Designing a Minibinder for a DUF3168 Domain

A binder to this site on a DUF3168 domain-containing protein from Alphaproteobacteria faces a mixed chemical problem. Aromatic and aliphatic side chains, which favor burial, lie beside acidic ones, which need water or a polar partner. The starting binder, 91 residues long, meets this surface with its first and fourth helices. All structures and binding outcomes here are computed predictions, not measurements.

Target sequence: MDDYLAVEPLIISRLREQIPNTTIKSTWGAPKILENPDLAPAVLVFLEEDKPNQENGTSQKVEQIWLCLVVVSDAQNEAGPLISQVIKAMNFWQPPGETFTCFKRVKSNFSPDYSPNGVYYFPLAFSTSFIFEV

Starting binder: SRAERAEARFRRFVLRMLLTVVRGAAEGAPDEAVRREIREHGGEFTPLEREMAEAVVAAAARYRDDQYQLQAAFRALVREFRRKFEELLRQ

Structure prediction before any mutation:
């Protein structure tokens, strides 16, 4: 496998397909969404954690935990539905091809929070694995 | 419980560090963004939170021009400070 982050565009495509009318972007490419309630609702994607495991001398099973951060300006009315849509899109989703295992929801290292300007953040984490060859 | 509230606080702090680094990196100064967070809110930090914030500043300064390495360094810091947090809870 030539791209350690190759699943990211697949996650973004899946979320865009399953959740219309909501901005879906890589977190590092969309920092303005974090500060501006007018740009919500959104789902921001980034790699939360990677866990390389030694299986064999020439190959390594890698677990990756991907964050889908739900970003809303009206938490009471918007957070629950969007959280549900992300979970339904991602949990038990098999990415195309044979490289990545089925995604499963796992506990995130992050907890929900508000920004000073009232934007609400809800972290949802999902695990996949692949075999990394030297 | 007190343990549950402490864990939620730690996880919120980690999210705040991530978002601060992301915003700062977009402006080309992730280390300055975290330094500003420390100046403006550091009086409220626990000792562990302050230690983590300082480690994030160091990583952000070192990898200011390399987002791939900055992201990897941040993930490593989260892993390290989660272990430290869990050790504190056992005391």

Each candidate is made from the running best, initially the starting binder, and compared with it.

Candidate 1 has arginine in place of Leu18, a first-helix residue that packs against target Phe46 and Phe110. Probably, this leaves the binder holding the target far less tightly. No reliable pose emerges, but a charge between aromatic rings is likely to be costly to bury. Leucine stays.

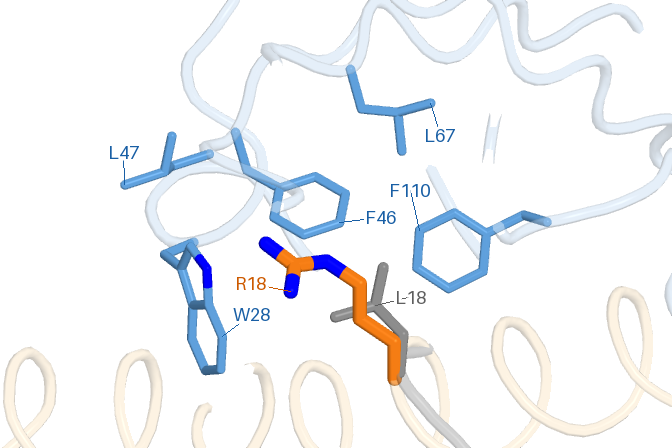
Arginine in place of binder Leu18, overlaid on the earlier pose near target Phe46 and Phe110, with the old side chain gray, the new one orange and target residues blue. Here and below, any dashes link polar atoms that lie close in one sampled model; the description keeps to bonds found in a majority of the models.

Candidate 2 has histidine in place of Arg75, which reaches from the fourth helix across target Leu47, Glu48 and Glu49 to a salt bridge with Asp50. The variant is predicted to lose much affinity and is dropped. Histidine hydrogen-bonds to the backbone of the target glutamates, but the salt bridge disappears. A short, mostly neutral ring seems a poor match for this acidic strand.

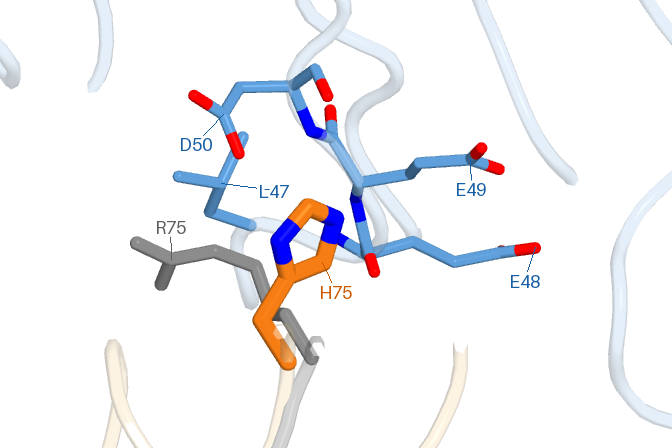
Histidine in place of binder Arg75, beside target Leu47, Glu48, Glu49 and Asp50.

Candidate 3 has aspartate in place of Arg12, which lies against target Ser111, Pro112 and Asp113, and tryptophan in place of Gln67, which grazes target Trp28. Relative to the running best, the modeled interaction is much weaker, and both are discarded. The pose is uncertain. Repulsion from target Asp113 is plausible, as is crowding by the tryptophan.

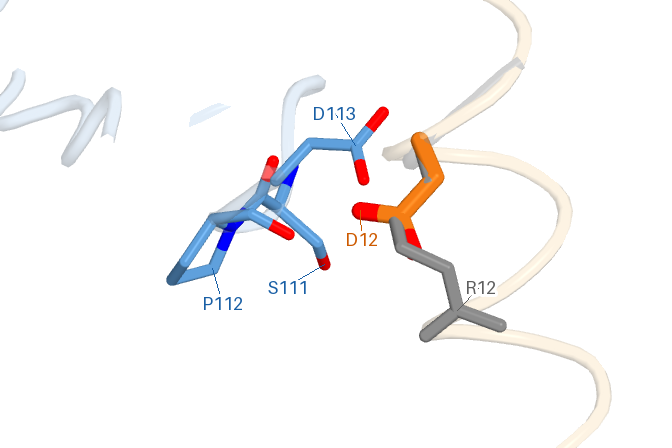
Aspartate in place of binder Arg12, overlaid on the earlier pose near target Ser111, Pro112 and Asp113.

Candidate 4 has leucine in place of Arg23, the first helix's salt-bridge partner for target Glu35. The predicted verdict is neutral for binding, so arginine remains. Leucine rests on target Pro31, Leu34 and Glu35. Its nonpolar contact may offset the lost charge pair, or that pair may contribute little.

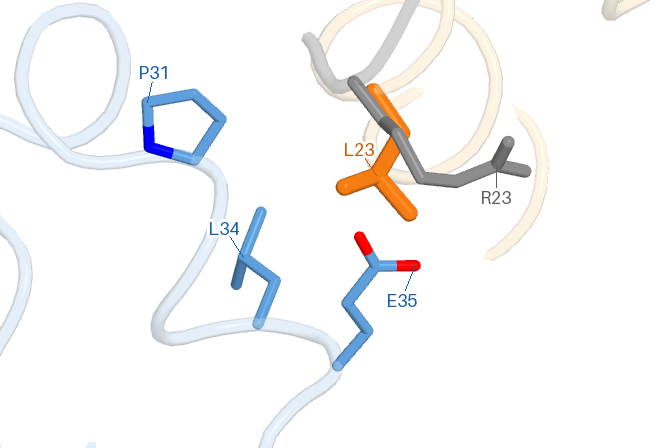
Leucine in place of binder Arg23, beside target Pro31, Leu34 and Glu35.

Candidate 5 has tryptophan in place of Ala26, whose methyl group meets target Pro31. The computed effect on binding is strongly detrimental, and alanine stays. The indole touches target Gly29 as well as Pro31, but the helices probably approach too closely here to accommodate it comfortably.

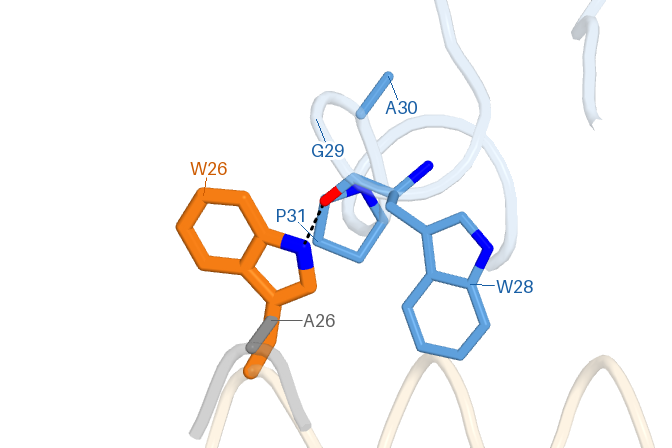
Tryptophan in place of binder Ala26, near target Gly29 and Pro31.

Candidate 6 has arginine in place of Ala8, which only brushes target Ser111. Probably, the binder holds the target just as tightly, and the mutation is not adopted. Arginine makes equally scant contact, suggesting a position at the solvent-facing rim.

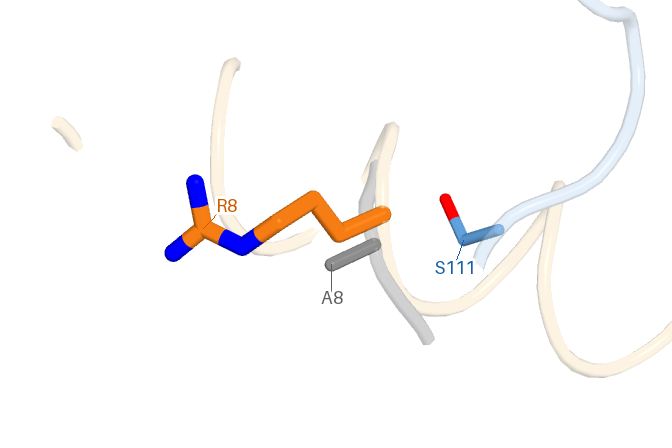
Arginine in place of binder Ala8, near target Ser111.

Candidate 7 has methionine in place of Leu18, against target Phe46 and Phe110, and tyrosine in place of Arg23, paired with target Glu35. This variant is expected to lose affinity sharply and is set aside. Methionine still meets both rings, and tyrosine touches the glutamate without a salt bridge. Since candidate 4 tolerates losing that bridge, methionine's flexibility or tyrosine's bulk is a likelier cause.

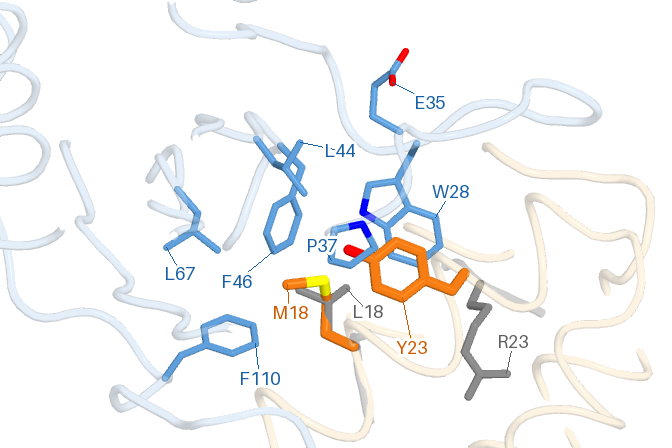
Methionine and tyrosine in place of binder Leu18 and Arg23, near target Phe46, Phe110 and Glu35.

Candidate 8 has phenylalanine in place of Leu15, which sits on target Leu69 and Phe110. Relative to the running best, the predicted interaction is far weaker, so leucine stays. The ring also reaches target Asp113 and Tyr121, while binder Arg16 loses its salt bridge to Asp113. The extra bulk apparently disturbs a neighboring pair.

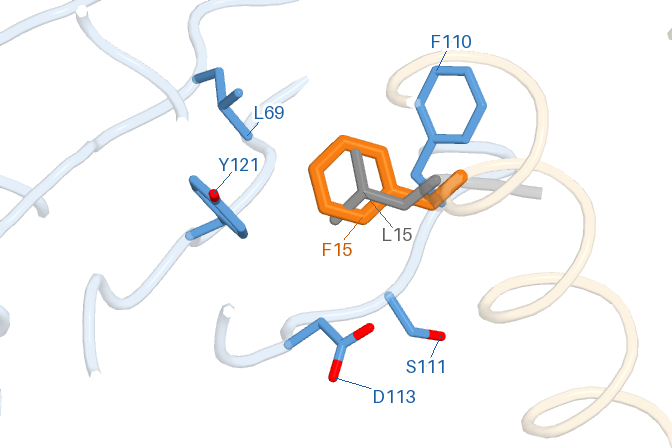
Phenylalanine in place of binder Leu15, among target Leu69, Phe110, Asp113 and Tyr121.

Candidate 9 has valine in place of Leu18, the contact for target Phe46 and Phe110. The computed verdict is strongly destabilizing for binding, and the mutation is dropped. No dependable pose is found. In this particular binder, the shorter side chain may leave the aromatic patch underfilled.

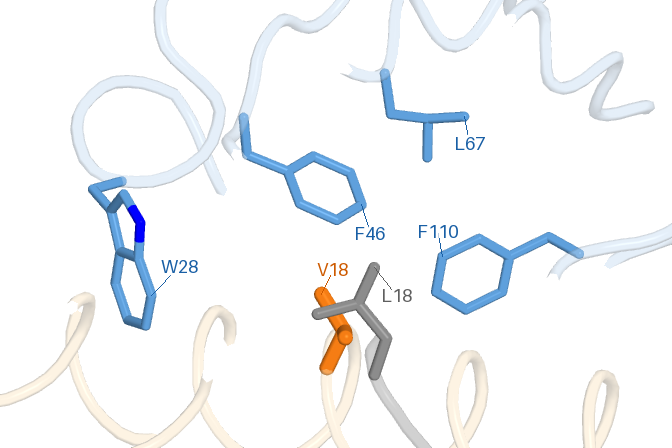
Valine in place of binder Leu18, near target Phe46 and Phe110.

Candidate 10 has methionine in place of Leu19, which packs against target Leu34 and Tyr121. The predicted effect is highly unfavorable, and leucine remains. Methionine keeps target Leu34 but trades Tyr121 for Leu69. Binder Arg11 loses its backbone hydrogen bond to target Ser111, and binder Arg16 its bridge to target Asp113, suggesting that the altered shape unseats the helix.

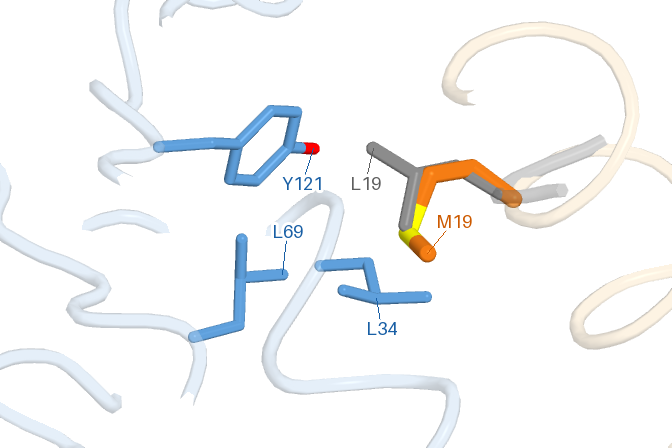
Methionine in place of binder Leu19, among target Leu34, Leu69 and Tyr121.

Candidate 11 has isoleucine in place of Leu15, over target Leu69 and Phe110. Probably, this leaves the binder attached much less tightly, and it is not kept. The model cannot place the binder with confidence. Isoleucine matches leucine in volume but branches nearer the backbone, so shape seems to matter as well as size.

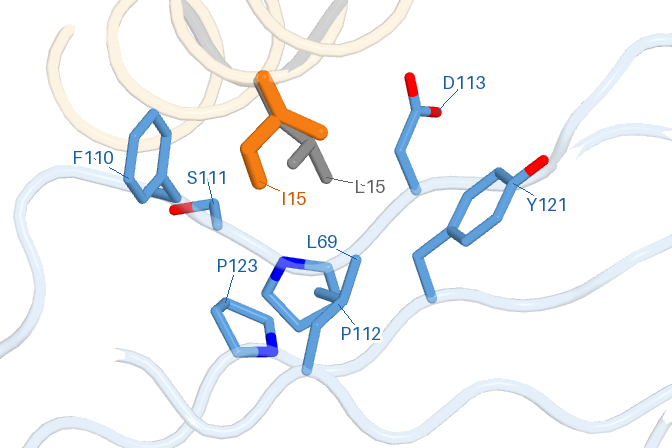
Isoleucine in place of binder Leu15, overlaid on the earlier pose near target Leu69 and Phe110.

Candidate 12 has leucine in place of Arg82, which hydrogen-bonds from the fourth helix to target Asn109. The variant gains predicted affinity and becomes the running best. Leucine packs against that asparagine, while binder Arg11 leaves target Lys107 and hydrogen-bonds to the Asn109 backbone. The gain may come from closer seating on this loop and less crowding of positive charges.

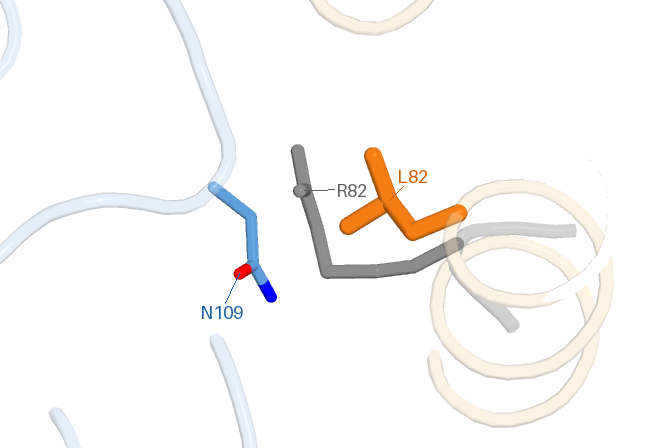
Leucine in place of binder Arg82, beside target Asn109.

Candidate 13 has tryptophan in place of Leu19, against target Leu34 and Tyr121. Relative to the running best, the computed interaction is much weaker, and leucine stays. Tryptophan keeps both partners, but binder Ala25 loses touch with target Trp28. As with methionine, a departure from leucine's shape seems to disturb contacts farther along the helix.

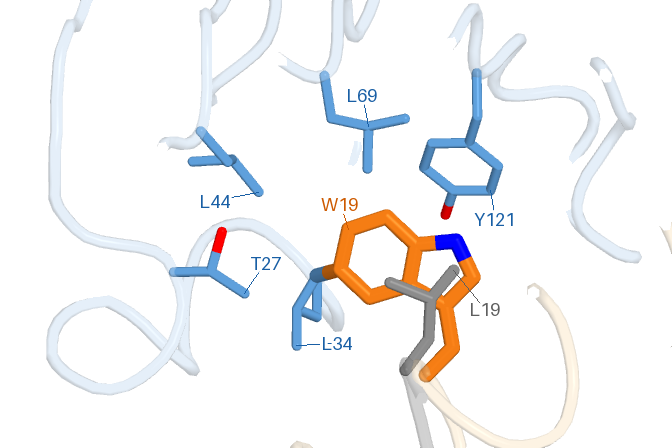
Tryptophan in place of binder Leu19, near target Leu34 and Tyr121.

Candidate 14 has valine in place of Arg16, which bridges to target Asp113, and lysine in place of Arg75, which bridges to target Asp50. The modeled verdict is strongly destabilizing, and neither is kept. Valine hardly reaches its aspartate, and lysine packs only on target Glu48. Losing both salt bridges is a likely cause, though their shares cannot be separated.

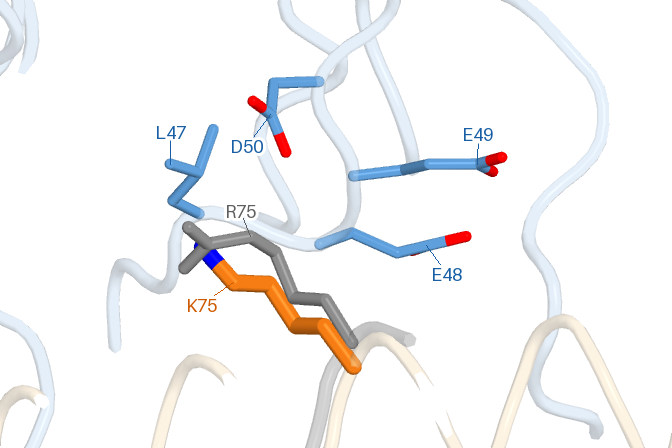
Lysine in place of binder Arg75, beside target Leu47, Glu48, Glu49 and Asp50.

Candidate 15 has arginine in place of Ala8, at the fringe of target Ser111, and alanine in place of Val14, which touches target Phe110. The predicted effect is favorable, and both pass into the running best. Arg8 remains peripheral, Ala14 retains the ring contact, and binder Val78 now joins it. A smaller side chain may let the ring nestle between the helices. The neutral result for Arg8 in candidate 6 points toward alanine, although alanine is never tested alone.

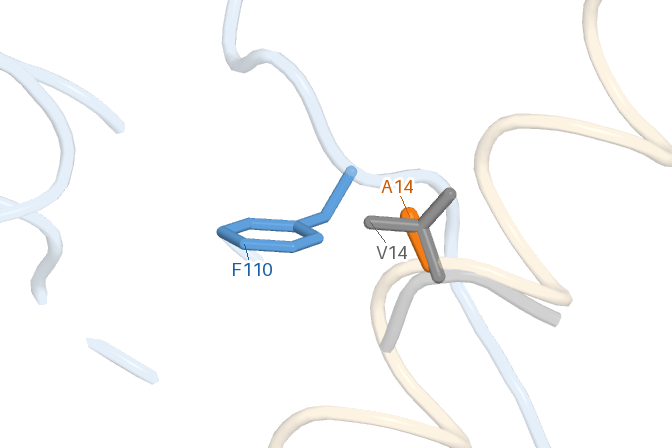
Alanine in place of binder Val14, beside target Phe110.

Candidate 16 has alanine in place of Val21, which rests on target Trp28, and alanine in place of Arg79, which skims target Glu49 and Asp50. Probably, the binder holds on about as tightly, and the running best stands. Both alanines make only marginal contact. Other binder residues also cover the target tryptophan, which may explain the tolerance.

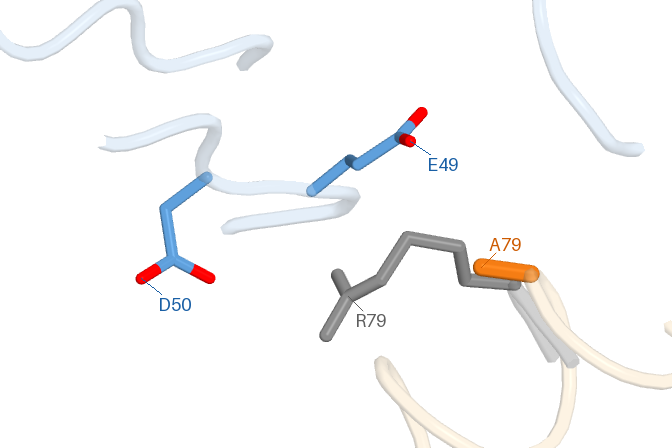
Alanine in place of binder Arg79, near target Glu49 and Asp50.

Candidate 17 has valine in place of Leu18, on target Phe46 and Phe110, and lysine in place of Arg79, near target Glu49 and Asp50. The variant roughly keeps its predicted affinity and is not adopted. Valine reaches both rings, and lysine forms a salt bridge with target Glu49. The contrast with candidate 9 shows that context matters: the new bridge may compensate, or the mutations adopted since may accommodate valine.

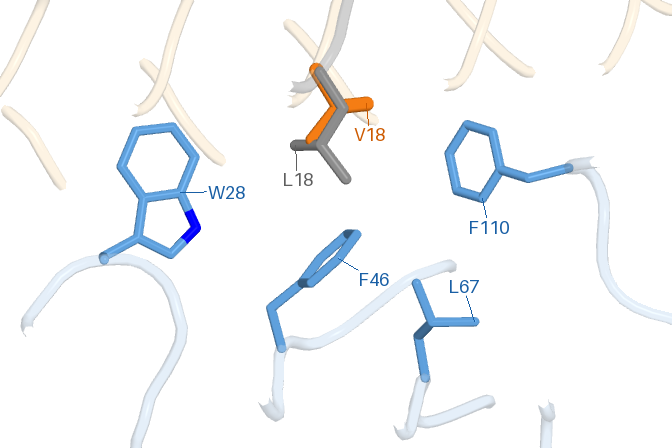
Valine in place of binder Leu18, near target Phe46 and Phe110.

Candidate 18 has valine in place of Leu15, on target Leu69 and Phe110, and isoleucine in place of Val78, on target Asn109 and Phe110. Relative to the running best, the expected interaction is far weaker, and both are dropped. No trustworthy pose results. Earlier losses at binder position 15 make valine the suspect, but isoleucine may contribute.

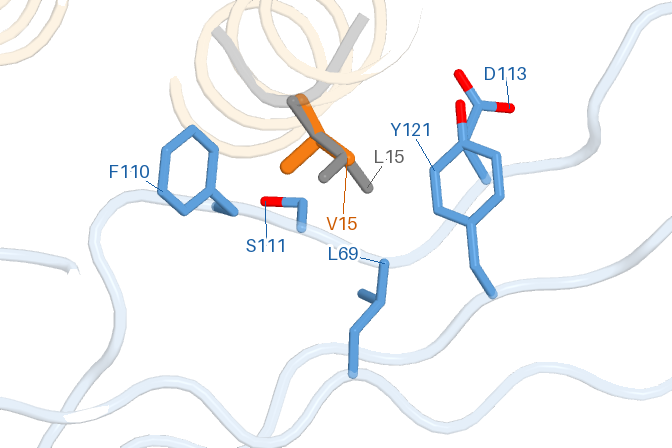
Valine in place of binder Leu15, near target Leu69 and Phe110.

Candidate 19 has glutamate in place of Leu18, against target Phe46 and Phe110, and leucine in place of Tyr68, which packs on target Leu5. The predicted verdict is strongly destabilizing, and neither is retained. Glutamate keeps only target Phe46, leucine scarcely reaches target Leu5, and binder Val21 parts from target Trp28. A buried charge and thinner packing could both be responsible.

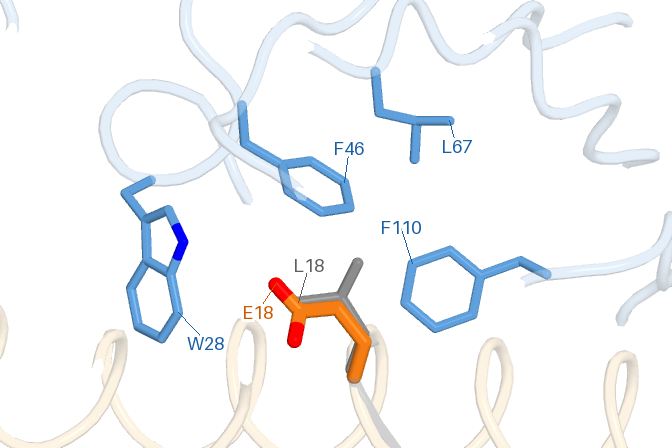
Glutamate in place of binder Leu18, near target Phe46 and Phe110.

The overall best is candidate 15, with arginine in place of Ala8, alanine in place of Val14 and leucine in place of Arg82. Its interface is modeled with confidence, and it is predicted to bind far better than the starting binder.

Final binder: SRAERAERRFRRFALRMLLTVVRGAAEGAPDEAVRREIREHGGEFTPLEREMAEAVVAAAARYRDDQYQLQAAFRALVREFLRKFEELLRQ

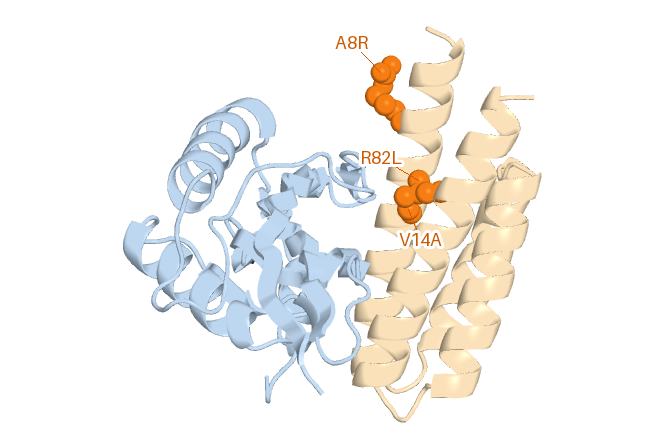
The final complex, with the target pale blue, the binder pale orange and side chains that differ from the start as orange spheres.

For this target, the predictions favor a closely fitted nonpolar core along the first helix. Binder Leu15 covers target Leu69 and Phe110, and binder Leu19 covers target Leu34 and Tyr121; every replacement tried at either position comes with a large predicted loss. Binder position 18, against target Phe46 and Phe110, also favors leucine, with valine tolerated in one context. Small side chains suit binder position 26, against target Pro31, and probably position 14, beside target Phe110.

Around that core, the models favor arginine at binder position 75 for target Asp50 and leucine at position 82 for target Asn109. Binder Arg12 and Arg16 near target Asp113 appear worth keeping, though the evidence comes from paired mutations. Binder positions 8, 21, 23 and 79 allow some variation. The changes to avoid, on these predictions, are charge against the aromatic patch, large rings at binder positions 15, 19 and 26, and branching close to the backbone at position 15.